# Design review: a nanobody against a DUF892 domain-containing protein

The target is a DUF892 domain-containing protein from Alphaproteobacteria, possibly a single domain of it.

Target sequence: MAIYRLLQNSPLSPEEITILTDAYERTLRALCLVDRNDPITDLIAKKIIELEQRGVREAKQLSALAIQELGVSPP

The site combines helices and loops. A loop from Cys32 to Asp38 follows helical Leu31 and leads into a helix bearing Pro39, Ile40, Asp42, Leu43 and Lys46. Another helix ends at Glu69 and Leu70, followed by a tail from Gly71 to Pro75.

The binder is a 119-residue nanobody, numbered sequentially rather than by an antibody scheme.

Starting sequence: QLQLVESGGGLVQAGGSLRLSCTASGRPDGMGWFRQGPGKEREFVALILWGNGITYYADSVKGRFTISRDNAKNTLYLQMNSLKSEDTAVYYCAAGRRYIYGGSFFNYWGKGTRVTVSS

Folding the sequences together gives this model.
């Protein structure tokens, strides 16, 4: 499931949406996730949004923290 | 590699409860339940991450199903309450371990346990 569906009714600015979607795509690449229907992809998207709400504003940091907090190992 | 054995399936009346179990032969990074109903594609039910206990549920089961784990026994549970005829399916235990292989997290699968909900 694409992160866009989670954000489509969001009050976020275009800049915020770009940061979140970049973080999401970075995370999928880092984990070598190809199957966007894998349920872990929804959990990744939700975690990235949660981190942004906690004040993390940079895509690389969002991606790194999401991987760390979910406890999944990249290859 | 990682072997997963489900148990706890059976026949139950609508409104009833069942508890599924799945024992893993070693420590996973996360485990989950999927199900396949008659004539349907396999669908996600719930997952739990092993180290931190973070859970995620399909919308269709939220509030009725609870996933949990026992780290010491490498055992996954699914408590299913308020069962509906639509919950009739073969339930599969699935796990991810170490790396994400082949582009998917869930790379290890049990043989399934059948749940039938009669009206």

At the start, binder Phe34, Phe44, Leu47 and Phe106 gather around target Pro39, while binder Leu49 and Ile54 cover target Leu43 and Leu70. Binder Gly103 and Phe105 hydrogen-bond to the target loop through their backbones. All structures and binding outcomes here are computed, not measured.

## 1. N52Y and I100N

The predicted effect of N52Y with I100N on affinity is beneficial, and this becomes the working design. Binder Asn52 hydrogen-bonds to the backbone of target Glu69, whereas Tyr52 lies against Glu69 and Gly71. Binder Ile100 packs against target Leu31 and Leu33, but Asn100 finds no lasting partner. The ring's added surface may outweigh that loss, though neither edit is tested alone.

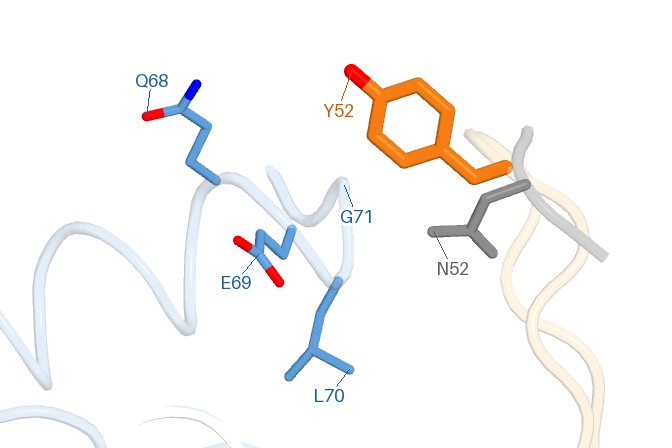
N52Y beside target Glu69 and Gly71, with the old side chain gray, the new one orange and target residues blue. In every panel, a dashed line is a polar contact in that particular model; only those that persist from model to model count as bonds in the text.

## 2. G103V and F106H

Introduced together, G103V and F106H are a large setback for predicted binding. In the working design, Gly103 pairs backbone to backbone with target Val34 and Asp35. Binder Phe106 rests on target Pro39 and makes a backbone hydrogen bond to Asp38. The variant cannot be placed reliably on the target. Branched valine may crowd the backbone pairing, and histidine may be too polar a cover for proline.

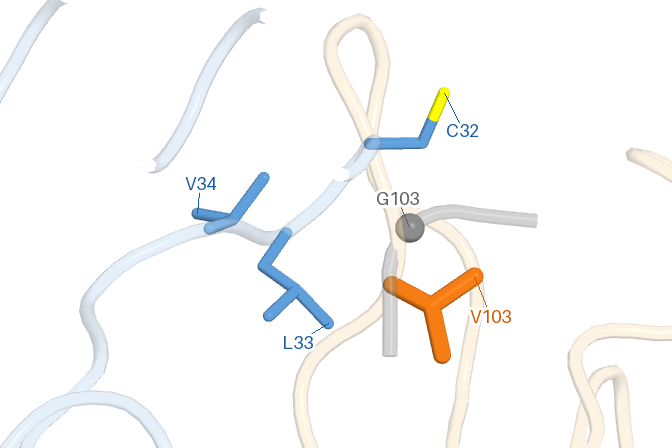
G103V near target Cys32, Leu33 and Val34.

## 3. G103P and F106D

With G103P and F106D, the modelled interface binds far worse, and no dependable arrangement emerges. Proline restricts the backbone and lacks an amide hydrogen, which could disrupt Gly103's pairing with target Val34 and Asp35. Aspartate removes the ring from target Pro39 and would bring negative charge near Asp38.

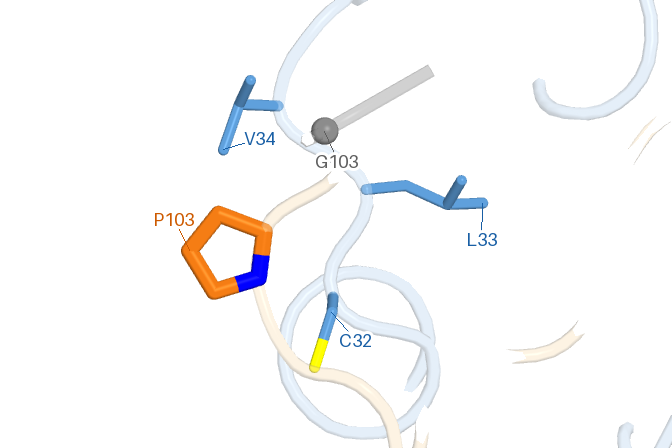
G103P overlaid on the earlier design's pose, near target Cys32, Leu33 and Val34.

## 4. S104M and F106E

The S104M and F106E variant is one to drop, as it is predicted to bind far worse. Binder Ser104 only grazes target Leu33, Asp35 and Asp38, so replacing Phe106 with an acid beside that acidic loop seems the likelier cause. With the variant's placement uncertain, methionine cannot be cleared either.

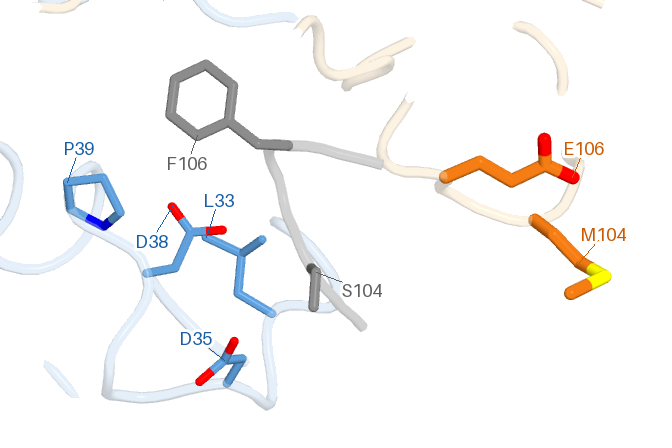
S104M and F106E overlaid on the earlier pose, with target Leu33, Asp35, Asp38 and Pro39.

## 5. Y99G and F105R

The Y99G and F105R variant looks, in prediction, like a far worse binder than the working design, with no settled position on the target. Binder Tyr99 only brushes target Pro75, whereas Phe105 packs against target Ile40 and bonds through its backbone to Asp38. Charged arginine probably suits Ile40 poorly, and glycine may also loosen the binder's loop.

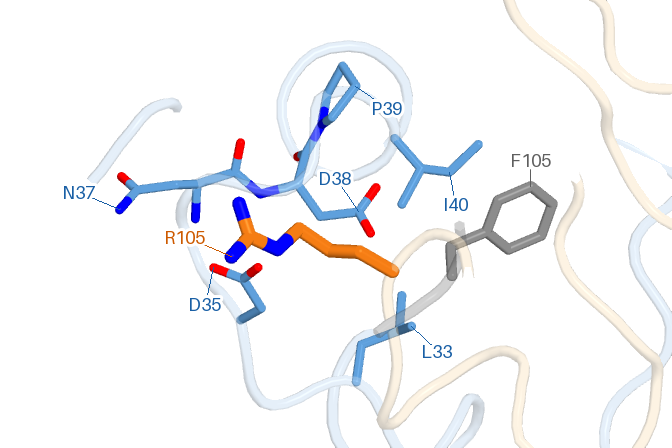
F105R overlaid on the earlier pose, near target Asp38, Pro39 and Ile40.

## 6. Y52R and Y56W

The expected effect of Y52R with Y56W on affinity is detrimental. Binder Arg52 gains hydrogen bonds to the backbone of target Gln68 and Glu69 and still lies against Glu69, but loses tyrosine's contact with Gly71. Binder Trp56 keeps Tyr56's packing against target Asp42, Leu43 and Lys46, without the hydrogen bond to Asp42. The new bonds apparently fail to repay these losses.

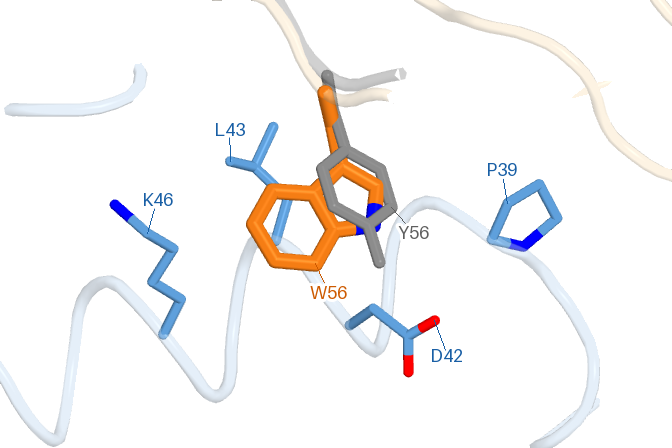
Y56W beside target Asp42, Leu43 and Lys46.

## 7. R98V and F105H

In this binder, R98V and F105H are a severe setback for computed binding. Binder Arg98 lies against target Ser73, and binder Phe105 against target Ile40; their replacements have no trustworthy contacts to compare. Histidine keeps a ring but is smaller and more polar, so it may cover Ile40 poorly. Valine's share is unknown.

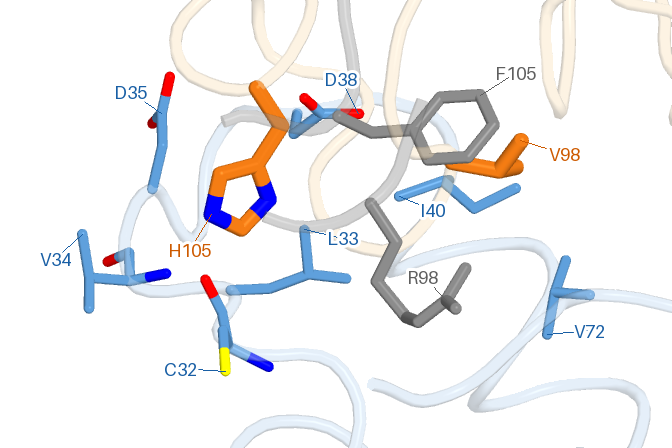
R98V and F105H overlaid on the earlier pose, with target Asp38, Ile40 and Val72.

## 8. Y99D and S104K

For the Y99D and S104K variant, the interface is predicted to bind about the same, and neither edit is kept. Binder Lys104 turns serine's glancing contact into packing and a salt bridge with target Asp35. Binder Asp99 gives up tyrosine's faint touch on target Pro75 and gains nothing steady. The edits may cancel, or both may matter little, since water competes strongly for surface charges.

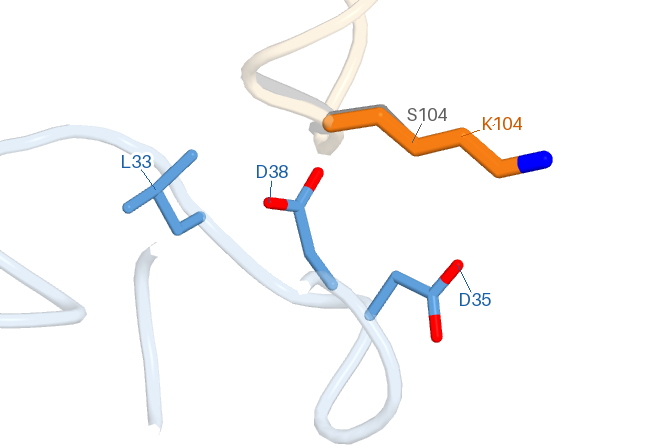
S104K beside target Leu33, Asp35 and Asp38.

## 9. G103M and F105L

The G103M and F105L variant looks far weaker than the working design when modelled, and yields no credible complex. Methionine adds bulk where Gly103 meets the backbone of target Val34 and Asp35. Leucine stays hydrophobic but lacks the flat ring that Phe105 offers target Ile40. Either could be responsible.

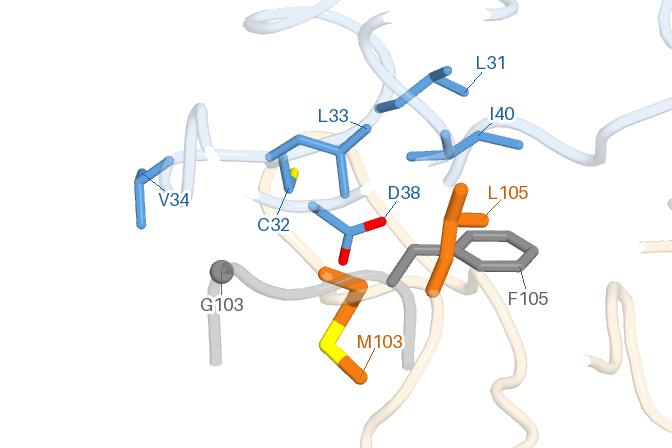
F105L and G103M overlaid on the earlier pose, with target Val34, Asp38 and Ile40.

## 10. R98H and S104M

The R98H and S104M variant is dropped, with far worse predicted binding and no reliable placement. Binder Arg98 contacts target Ser73, and binder Ser104 hardly reaches the target loop, so the old contacts do not explain so large a loss. S104M also appears in variant 4, which makes it suspect without isolating it.

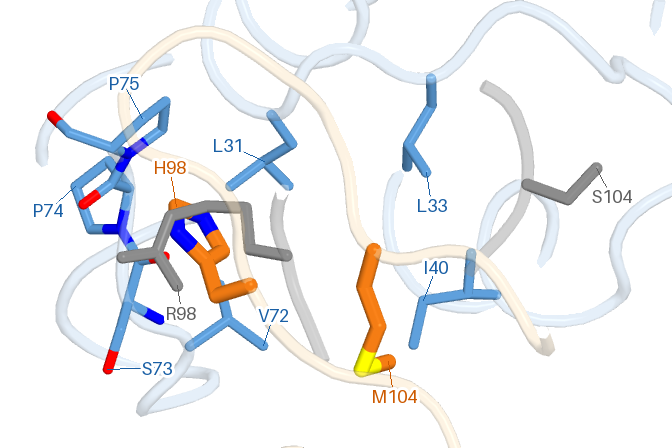
R98H and S104M overlaid on the earlier pose, with target Leu31, Leu33, Val72 and Ser73.

## 11. G51S and R98I

The computed effect of G51S with R98I on affinity is beneficial, and both join the working design. Where binder Gly51 merely skims target Gly71, Ser51 packs against it and hydrogen-bonds to its backbone. Binder Ile98 exchanges arginine's contact with target Ser73 for Leu31 and Val72, plausibly a better match of nonpolar surfaces. Binder Tyr99 also gains packing against target Pro74. Either edit could drive the gain.

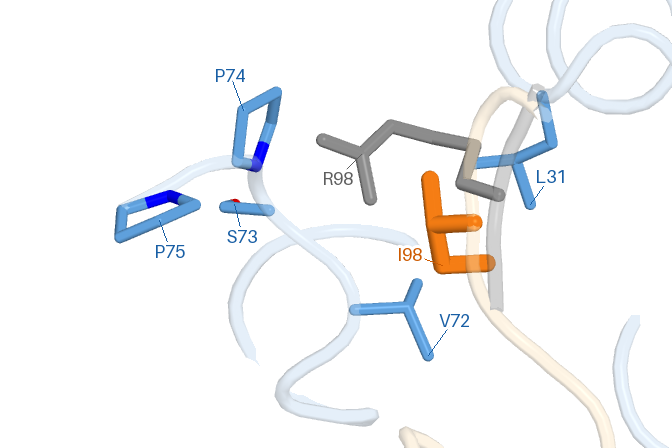
R98I beside target Leu31, Val72 and Ser73.

## 12. L47E and Y56K

Introduced into the new working design, L47E and Y56K are a major predicted setback, leaving the binding geometry unresolved. Binder Leu47 helps enclose target Pro39, where burying a glutamate would probably be costly. Binder Tyr56 hydrogen-bonds to target Asp42 and lies against Asp42 and Lys46. Lysine could pair with the former but be repelled by the latter.

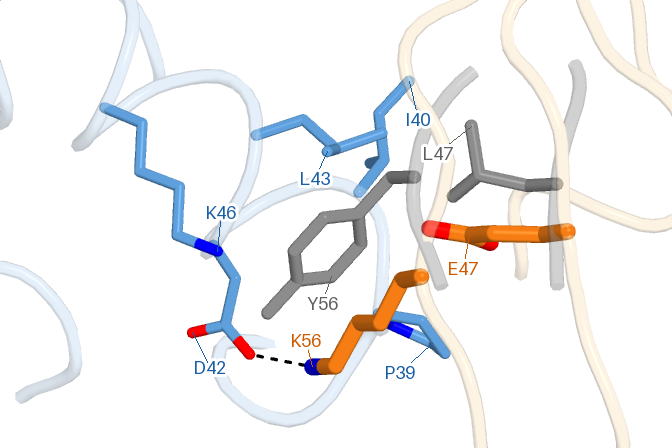
Y56K and L47E near target Pro39, Asp42 and Lys46.

## 13. Y56F and F106L

With Y56F and F106L, the interface is expected to bind far worse, and no convincing complex results. Both edits are conservative: one removes the hydroxyl that bonds to target Asp42, and the other replaces the ring on target Pro39 with an aliphatic group. Aromatic faces pack well against proline, so hydrophobicity alone may be insufficient at binder position 106.

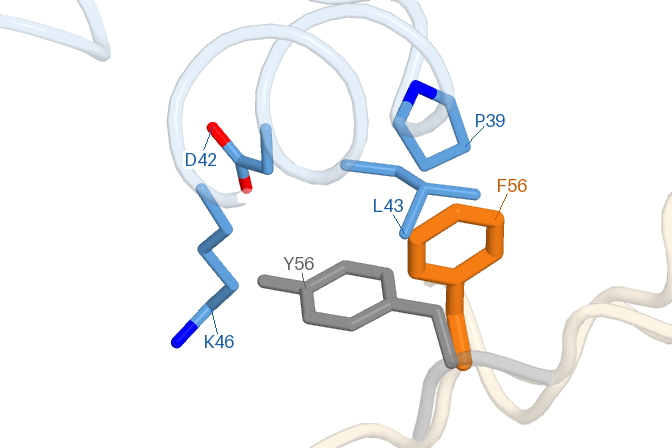
Y56F overlaid on the earlier pose, with target Asp42, Leu43 and Lys46.

## 14. Y52L and F106N

The Y52L and F106N variant is set aside, since it is modelled to bind far worse and its orientation is uncertain. Binder Tyr52 spans target Glu69, Leu70 and Gly71, which leucine may cover less fully. Small, polar asparagine probably cannot replace Phe106's ring on target Pro39.

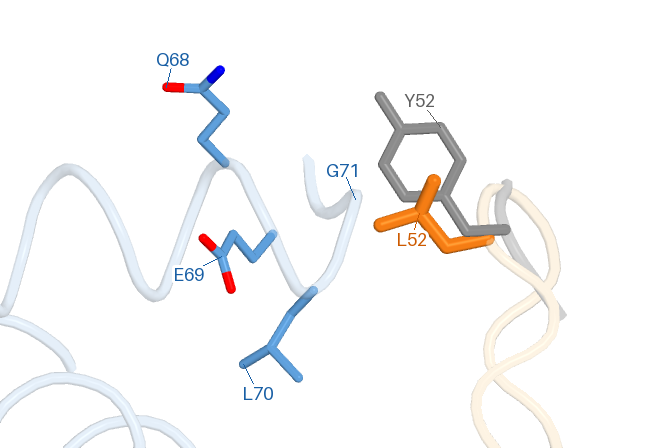
Y52L beside target Glu69, Leu70 and Gly71.

## 15. S51K and I98W

The S51K and I98W variant looks, in prediction, like a better binder than the working design, and replaces it. Binder Trp98 retains isoleucine's contacts with target Leu31 and Val72 and also reaches Ile40. Binder Lys51 stays against target Gly71 but loses serine's hydrogen bond. Elsewhere, binder Tyr99 shifts from target Pro74 to Val72 and Pro75, and binder Tyr56 loses its hydrogen bond to target Asp42. Broader hydrophobic packing plausibly outweighs the lost bonds, although the edits are not separated.

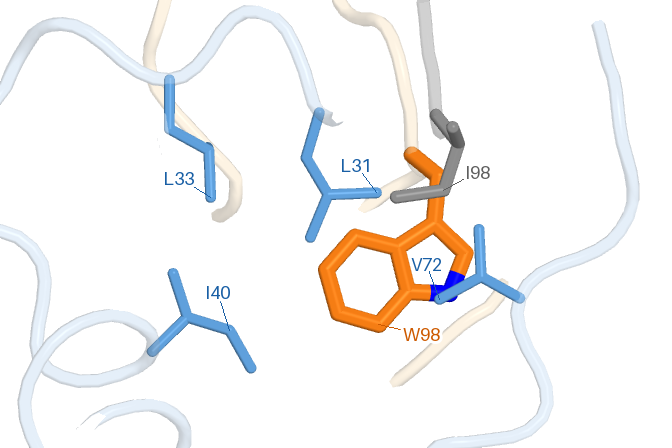
I98W among target Leu31, Leu33, Ile40 and Val72.

## 16. Y99D and F106E

The predicted effect of Y99D with F106E on affinity is strongly detrimental, with no well-defined complex. Binder Tyr99 now packs against target Leu31, Val72 and Pro75, so it has more to lose than in variant 8. F106E again removes the ring from target Pro39 and would put an acid near Asp38.

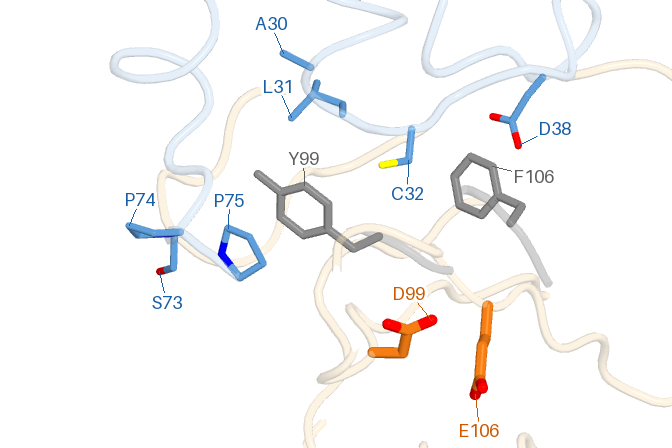
Y99D and F106E overlaid on the earlier pose, with target Leu31, Asp38, Pro39 and Pro75.

## The resulting design and what the target wants

The best design is variant 15, which carries G51K, N52Y, R98W and I100N relative to the start. It is predicted to bind far better than the starting nanobody, with a confidently modelled interface.

Final sequence: QLQLVESGGGLVQAGGSLRLSCTASGRPDGMGWFRQGPGKEREFVALILWKYGITYYADSVKGRFTISRDNAKNTLYLQMNSLKSEDTAVYYCAAGRWYNYGGSFFNYWGKGTRVTVSS

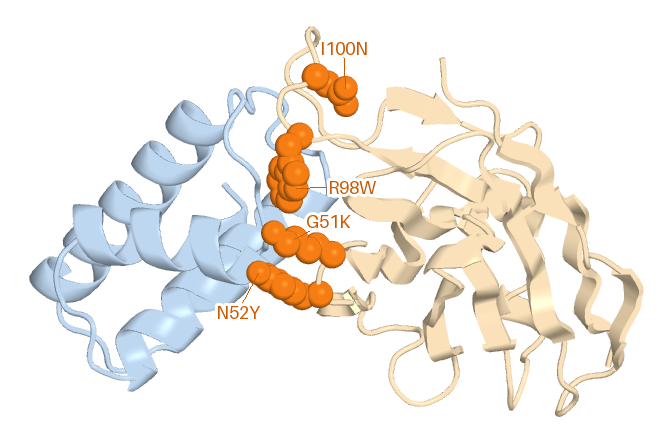
The final complex, with the target pale blue, the binder pale orange and side chains that differ from the start as orange spheres.

The predictions favor a hydrophobic, largely aromatic core: binder Phe34, Phe44, Leu47 and Phe106 around target Pro39, binder Phe105 on target Ile40, and binder Leu49 and Ile54 on target Leu43 and Leu70. They also favor keeping binder Gly103 against the target loop's backbone. Every variant altering Leu47, Gly103, Phe105 or Phe106 fares far worse, though always with a second edit, and Gly103 changes only alongside one of those phenylalanines.

Around that core, the predictions favor a large hydrophobic residue at binder position 98, reaching target Leu31, Ile40 and Val72. They favor tyrosine at binder position 52, over target Glu69 and Gly71, and at 56, although its hydrogen bond to target Asp42 appears dispensable. Binder position 51 accepts serine or lysine, and 100 accepts asparagine. They argue against charged or smaller residues in the core, and possibly methionine at binder position 104. New hydrogen bonds or salt bridges do not reliably improve predicted binding, so existing packing is best not traded for them.